# Tuning a minibinder against a Knr4/Smi1-like protein

The target is a Knr4/Smi1-like domain-containing protein from Sutterellaceae, or possibly one domain of it.

Target sequence: MVDEFIQWLSAQNWKVIPAETATPIPEDVLSRYGHAIPQSWLNFAGKLAKCEDQTGNKWFLVGPDFKPAKTEDDWSWNELELMGLDAAGKDKKWAKEVTDFWDTHFPIYLCTDPEYYYYAIDIEDGSVITSTEPDFEERAKHVAGSFPEFLAKIVSGAIKL

Starting minibinder, 63 residues: RELTREEYREFRRLIMMLKRSSPGITNIKSMSFEELYDAMAKAGFSEENLAIFRRLADIIESQ

In silico complex, binder last:
Amino acid sequence: MVDEFIQWLSAQNWKVIPAETATPIPEDVLSRYGHAIPQSWLNFAGKLAKCEDQTGNKWFLVGPDFKPAKTEDDWSWNELELMGLDAAGKDKKWAKEVTDFWDTHFPIYLCTDPEYYYYAIDIEDGSVITSTEPDFEERAKHVAGSFPEFLAKIVSGAIKL
Amino acid sequence: RELTREEYREFRRLIMMLKRSSPGITNIKSMSFEELYDAMAKAGFSEENLAIFRRLADIIESQ
């Protein structure tokens, strides 16, 4: 399914750039999620250097996106979490809710224009969920039972990117 | 006044778009709003998004 999706997405005029060598996910990311990140996603992310639409405002997170940020201004794979923590400020209860949410939801896709939403994998059951502002860490909706099913729904048009 | 949650959401969106479109940009938090606007314009942000940023920046600066 992963290879078929990559070919299909390339035919949809997305910028899909293969990785010359698989870029491993850093161990600190893997351990954060108890090594429960699905193998299907790891295979997908390891095959690609870039996966975005023509605008760059819609993208799948892939191997290189998980390299450690060198400065606080660099984009980070967990940027939604970091922005949520910044919004929480000194509110320790809200900050903990942000951390608890992103400790169990691994981000895989972002859209910043014309709408602002994400897809993430629920690490507890492997399902895919989505949400938008202001509900990012709240009222997330299930959209697929697994990452391969998520990809199949995109191909069929049941999920529109 | 302070931004509403919706206005803060729009601000966060625009900053994320800038980080994504301008890899290697540094010191975003120390840039003035005029410098951020110019960077967004250079990155090719739509007129609608530039107008949104300008409106949000005016609110923040008008305390």
């Amino acid at each position: 399914m992963v290879d078929e999706f990559i070919q299909w997405l390339s035919a949809q005029n997305w910028k899909v750039i293969p990785a010359e060598t698989a870029t491993p996910i850093p161990e600190d990311v893997l351990s954060r999620y108890g090594h429960a990140i699905p193998q299907s996603w790891l295979n997908f992310a390891g095959k690609l250097a870039k996966c975005e639409d023509q605008t760059g405002n819609k993208w799948f997170l892939v191997g290189p996106d998980f390299k450690p940020a060198k400065t606080e201004d660099d984009w980070s794979w967990n940027e939604l979490e970091l922005m949520g923590l910044d919004a929480a400020g000194k509110d320790k209860k809200w900050a903990k809710e942000v951390t608890d949410f992103w400790d169990t939801h691994f981000p895989i896709y972002l859209c910043t224009d014309p709408e602002y939403y994400y897809y993430a994998i629920d690490i507890e059951d492997g399902s895919v969920i989505t949400s938008t502002e202001p509900d990012f860490e709240e009222r997330a909706k299930h959209v697929a039972g697994s990452f391969p099913e998520f990809l199949a729904k995109i191909v069929s048009g049941a999920i529109k990117l | 006044r302070e931004l509403t949650r919706e206005e803060y959401r729009e601000f966060r969106r625009l900053i994320m778009m800038l980080k994504r479109s301008s890899p290697g940009i540094t010191n975003i938090k120390s840039m003035s709003f005029e410098e951020l606007y110019d960077a967004m314009a250079k990155a090719g942000f739509s007129e609608e998004n530039l107008a949104i940023f300008r409106r949000l920046a005016d609110i923040i600066e008008s305390q």

The site on the target mixes acidic residues, including D65, E72, D73, E79, D86, D113 and D135, with nonpolar and aromatic ones such as W59, W75, L80, M83, L110, Y116, P134 and F136. Every structure and binding outcome here is an in silico prediction, not a measurement.

Each variant builds on the best design so far, and all mutations are in the binder.

## 1. R13L+K19Q+R20E

These mutations replace three basic residues in the binder's first helix. The starting design has no reliable placement on the target, so its contacts are unknown.

With them applied, predicted binding goes down. The variant doesn't dock convincingly either. Losing positive charge may be costly against an acidic target.

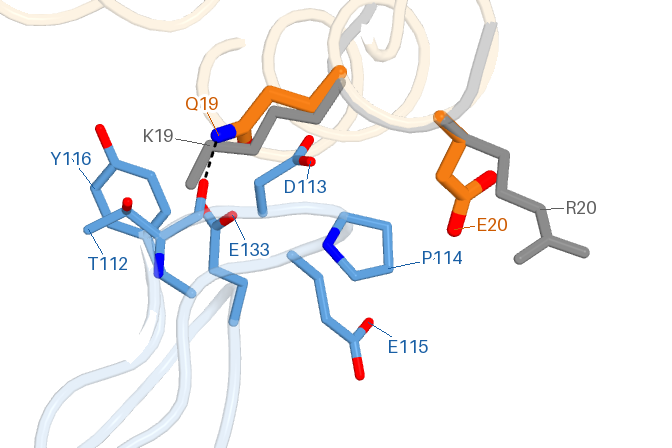
K19Q and R20E near target D113, E115 and Y116, with the old binder overlaid on the new pose (old side chains gray, new ones orange, target residues blue). Only one of the repeated predictions is pictured each time, with dashes for its possible hydrogen bonds; only those that persist from model to model count as bonds in the text.

## 2. M16I+R20M+K29Y

Helix residue M16 becomes branched, while R20 and loop residue K29 lose their charges. None has a known partner.

Basically, this pushes predicted binding downward. Placement remains uncertain, leaving no contacts to explain the drop.

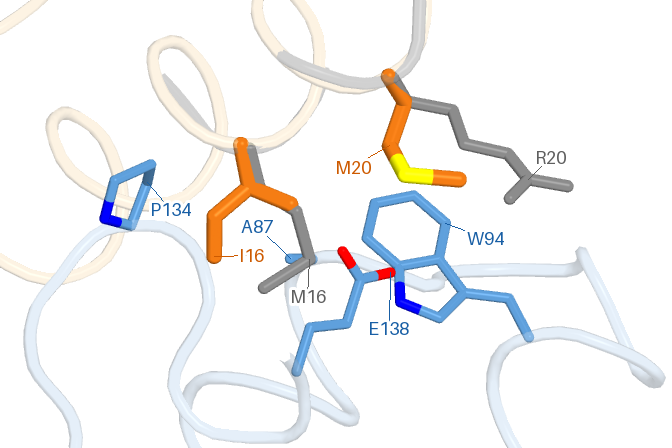
M16I and R20M near target A87, W94 and P134, with the old binder overlaid on the new pose.

## 3. R9L+R13M+K19Q

Two helix arginines turn hydrophobic and a lysine turns neutral, again with no established contacts to lose.

This mutant should bind less avidly than the starting design. It finds no settled position, so extra hydrophobic surface seems insufficient here.

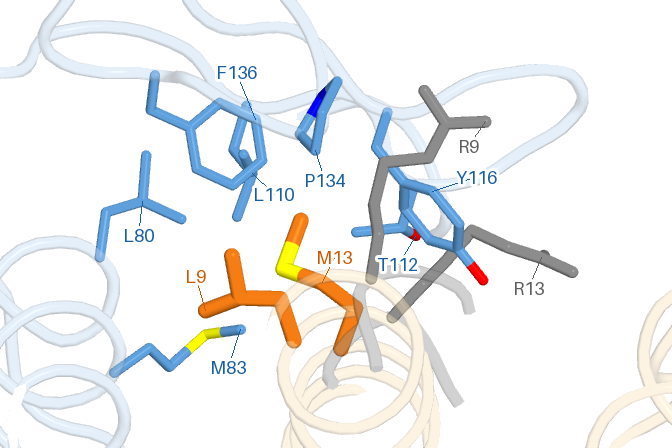
R9L and R13M near target M83, Y116 and F136.

## 4. R12N+R20E+I28E

This variant removes two helix arginines and adds glutamates in the helix and loop. The old residues' partners are unknown.

With these in place, the target is predicted to be engaged worse than by the starting design. Docking stays unresolved, though repulsion from the acidic surface is plausible.

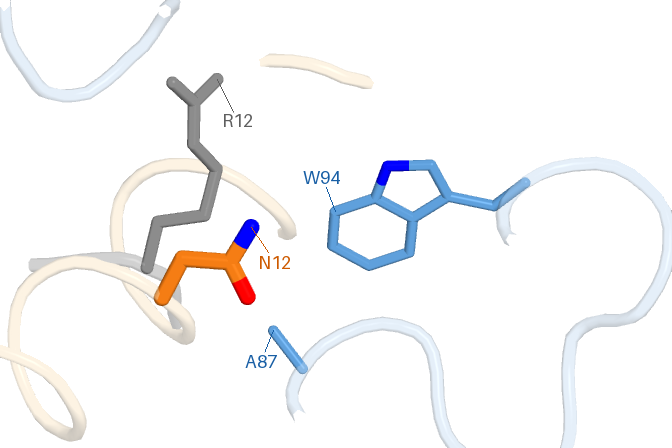
R12N near target A87 and W94, with the old binder overlaid on the new pose.

## 5. R9K+T26K

Helix position 9 swaps one basic side chain for another, and loop position 26 gains a charge. Neither old residue has a defined contact.

The variant looks like a far better binder in the model, and becomes the best design so far.

A well-defined complex now appears. K9 lies against target Y116, P134 and F136 and hydrogen-bonds to the backbone of Y116 and T132. K26 only grazes target T71 and D73. Lysine's slim chain and compact tip may suit that recess, while K26 adds favorable charge, but their contributions can't be separated.

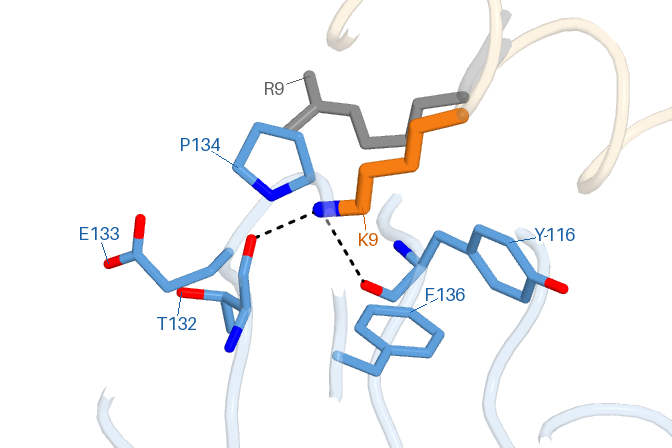
R9K among target Y116, T132, P134 and F136.

## 6. K9Y+N27R

K9 holds the backbone hydrogen bonds just described, and loop residue N27 bonds through its own backbone to target D73.

Apply this pair and predicted binding falls.

R27 retains its backbone bond. Y9 touches target M83, A87, P134 and F136 but loses lysine's hydrogen bonds, which nonpolar contact probably can't replace. Binder E10 also ends up near the like-charged target E133, and binder R20 trades its salt bridge with target D65 for a backbone bond to G56.

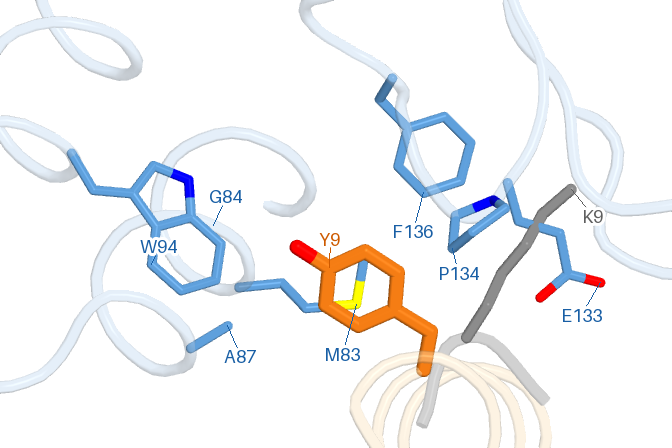
K9Y near target M83, A87, P134 and F136.

## 7. K9E+K26R

The charge reverses at K9, beside target Y116 and T132, while K26, which brushes T71 and D73, stays basic.

The pair sends predicted binding sharply downward, and the defined pose disappears. Glutamate is the likelier cause, since it cannot donate hydrogen bonds to backbone carbonyls.

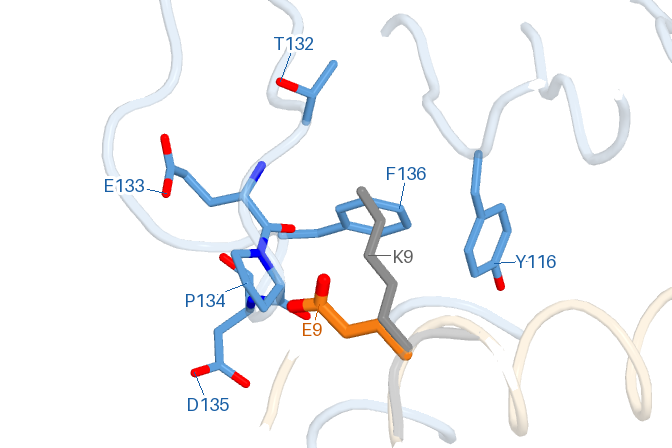
K9E near target Y116, T132 and F136, with the variant overlaid on the earlier pose.

## 8. F11Y+M17Q+S30E

Helix residue M17 rests against target T112 and D113. F11 in the helix and S30 in the loop make no lasting target contact.

This mutant should bind far less avidly than variant 5.

The binder docks differently, with Q17 bonding to the backbone of target A87 and touching W94. Y11 and E30 remain uninvolved. Losing methionine's packing may matter, although F11Y could also disturb the binder's fold.

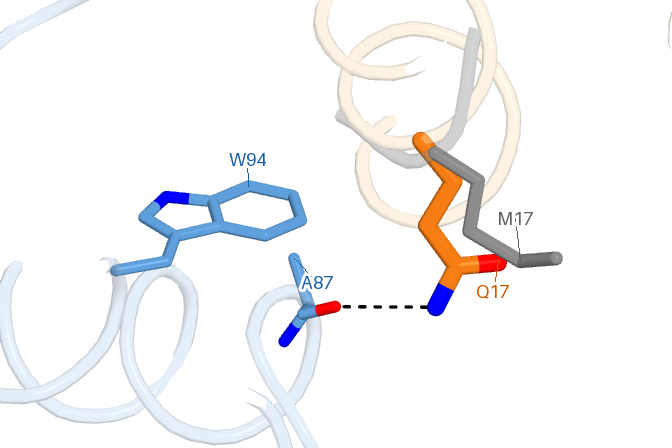
M17Q near target A87 and W94, with the old binder overlaid on the new pose.

## 9. N27S+K29I

In the loop, N27 makes its backbone bond to target D73, and K29 forms a salt bridge with E72.

With both replaced, predicted engagement is much worse, and no clear binding mode survives. Isoleucine cannot pair with E72, which may loosen the loop's hold.

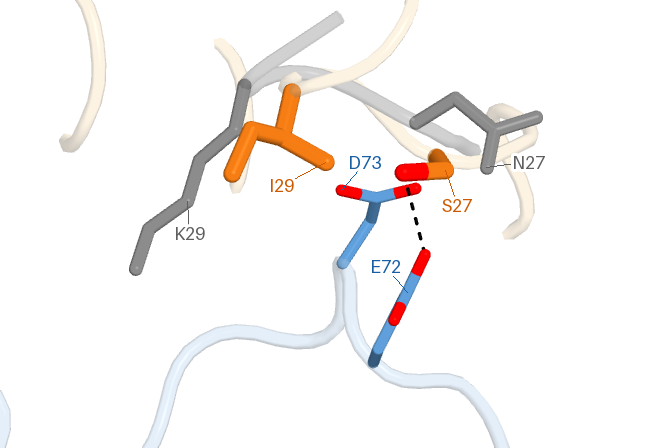
N27S and K29I near target E72 and D73.

## 10. R5A+M17Q+S21K

All three sit in the first helix. R5 touches target W94 and pairs with D135, M17 meets T112 and D113, and S21 has no consistent partner.

The variant looks like a far worse binder, with no dependable modelled placement. M17Q has now appeared in two steep declines, making it a suspect, though it is never tested alone.

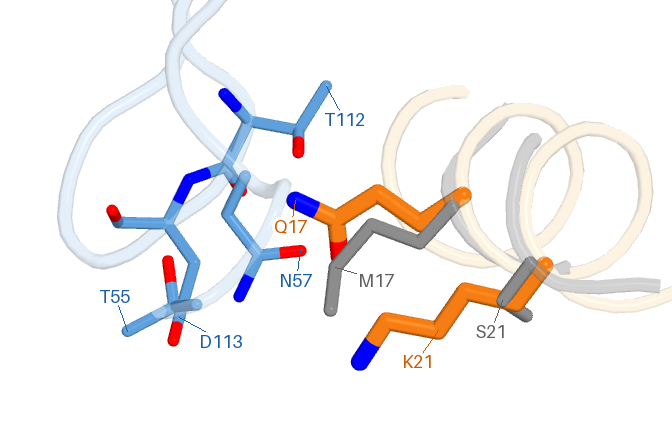
M17Q and S21K near target N57, T112 and D113, with the variant overlaid on the earlier pose.

## 11. R5F+R20V+K26M

Three basic residues become hydrophobic. R5 contacts target W94 and D135, R20 lies against W59 and bridges to E52 and D65, and K26 skims T71 and D73.

With these applied, predicted binding drops steeply.

The binder shifts: V20 meets target Y116, E133 and F136, M26 grazes D86, and F5 finds no stable partner. The lost salt bridges probably helped orient the helix.

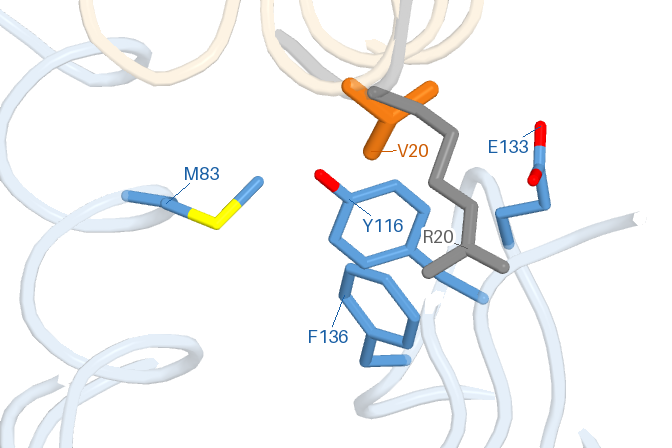
R20V near target Y116, E133 and F136, with the old binder overlaid on the new pose.

## 12. R5M+R12N+K29S

R5 pairs with target D135, R12 leans on M83, and K29 pairs with E72.

Together, the mutations push predicted binding far downward, and the pose becomes uncertain. Removing positive charge from both helix and loop likely weakens separate anchors at once.

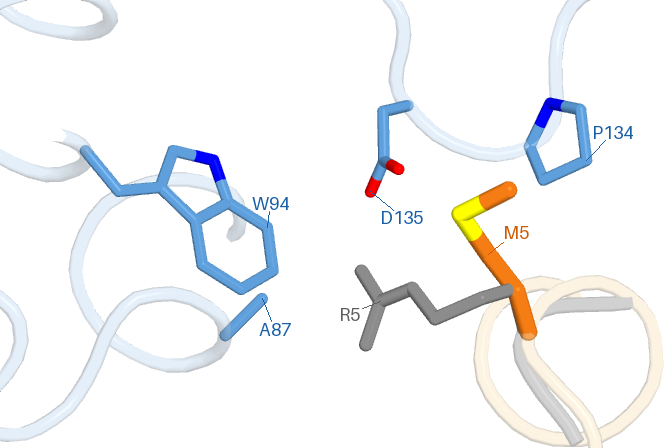
R5M near target W94 and D135, with the variant overlaid on the earlier pose.

## 13. E6T+Y8G+K19R

Along the helix, E6 touches target P134 and Y8 touches A87. K19 lies against D73, W75 and E79, forming a salt bridge with E79 and a hydrogen bond to the backbone of E72.

This mutant should bind much less avidly than variant 5, and it no longer docks reliably. Glycine may destabilize the helix, or arginine may fit poorly in lysine's space.

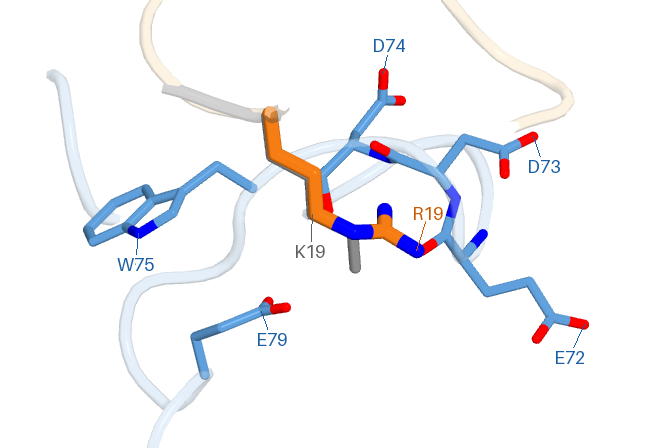
K19R near target E72, W75 and E79, with the variant overlaid on the earlier pose.

## 14. R5A+N27G+S30E

R5 contacts target W94 and D135, N27 bonds through its backbone to D73, and S30 has no regular partner.

With these in place, the target is predicted to be engaged better than by variant 5. This becomes the best design so far.

A5 touches target P134, and binder R12 takes over the D135 salt bridge while bonding to the backbone of P134. Binder I15 gains contact with target M83, and G27 preserves the D73 bond. These gains seem to outweigh E30 sitting near the like-charged target E72 and R20 losing target E52.

Shortening position 5 may let R12 reach D135. However, R5A and S30E each appeared in a weaker variant too, so the credit belongs to the combination.

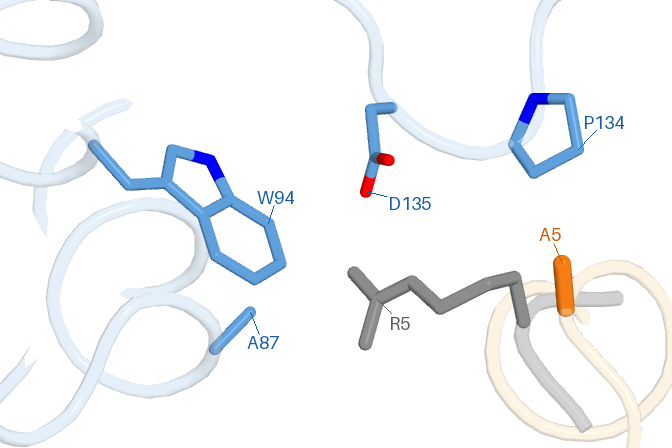
R5A near target W94, P134 and D135.

## 15. R12I+R20Y

R12 now contacts target M83, P134 and D135. R20 lies against W59 and W75 and pairs with D65.

The variant looks like a much worse binder than variant 14, with no trustworthy modelled pose. Both replacements offer nonpolar surface, but neither can form the salt bridges that probably secure the helix.

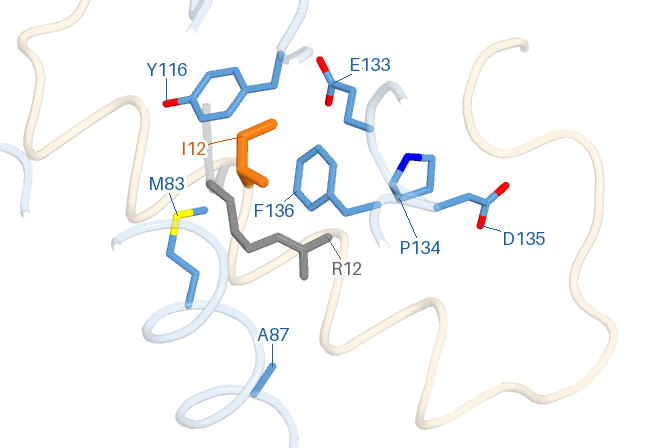
R12I near target M83, P134 and D135.

## 16. E6Q+R13K+K29R

E6 touches target P134. R13 rests against T112 and Y116, bonds to the T112 backbone and pairs with D113. K29 bridges to E72 and D86.

Apply these conservative swaps and predicted binding falls sharply.

The binder docks another way, with Q6 at target E72 and D73, K13 paired with D86, and R29 paired with E115. Both basic positions keep their charge, suggesting that side-chain reach and shape also matter.

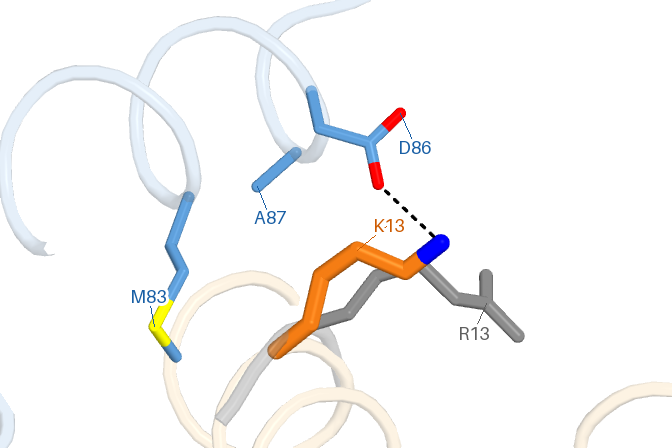
R13K near target M83, D86 and A87, with the old binder overlaid on the new pose.

## The final design

Variant 14 is the best overall, carrying R5A+R9K+T26K+N27G+S30E. It has a well-defined modelled interface and far better predicted binding than the start.

Final sequence: RELTAEEYKEFRRLIMMLKRSSPGIKGIKEMSFEELYDAMAKAGFSEENLAIFRRLADIIESQ

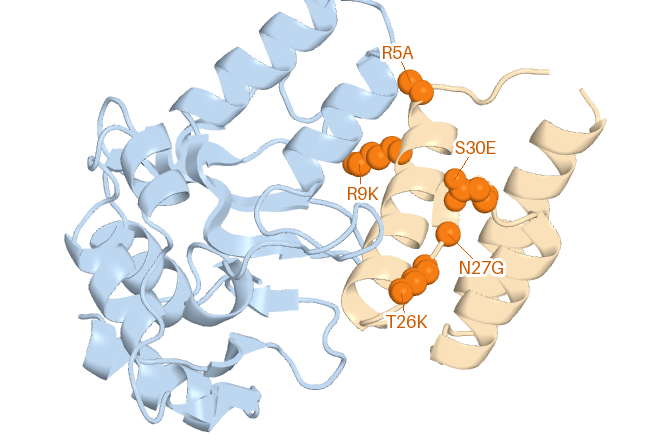
The final complex, with the target pale blue, the binder pale orange and side chains that differ from the start as orange spheres.

## What this target wants

The predictions favor a helix with a hydrophobic center surrounded by well-placed basic residues. Binder M16 forms that center, contacting target W75, E79, L80, M83, L110, T112 and Y116, with I15 and M17 alongside.

Lysine is favored at binder position 9, where it reaches the backbone of target Y116 and T132. Binder R12, R13, K19 and R20 pair with target D135, D113, E79 and D65, respectively. In the loop, the backbone at positions 27 and 28 holds target D73, while K29 bridges to E72 and D86. Small residues are accommodated at positions 5 and 27.

Every variant carries several mutations, so individual preferences remain inferences. Still, the predictions argue against neutralizing or reversing the basic anchors, placing glutamine at 17 or glycine at 8, and treating lysine and arginine as interchangeable.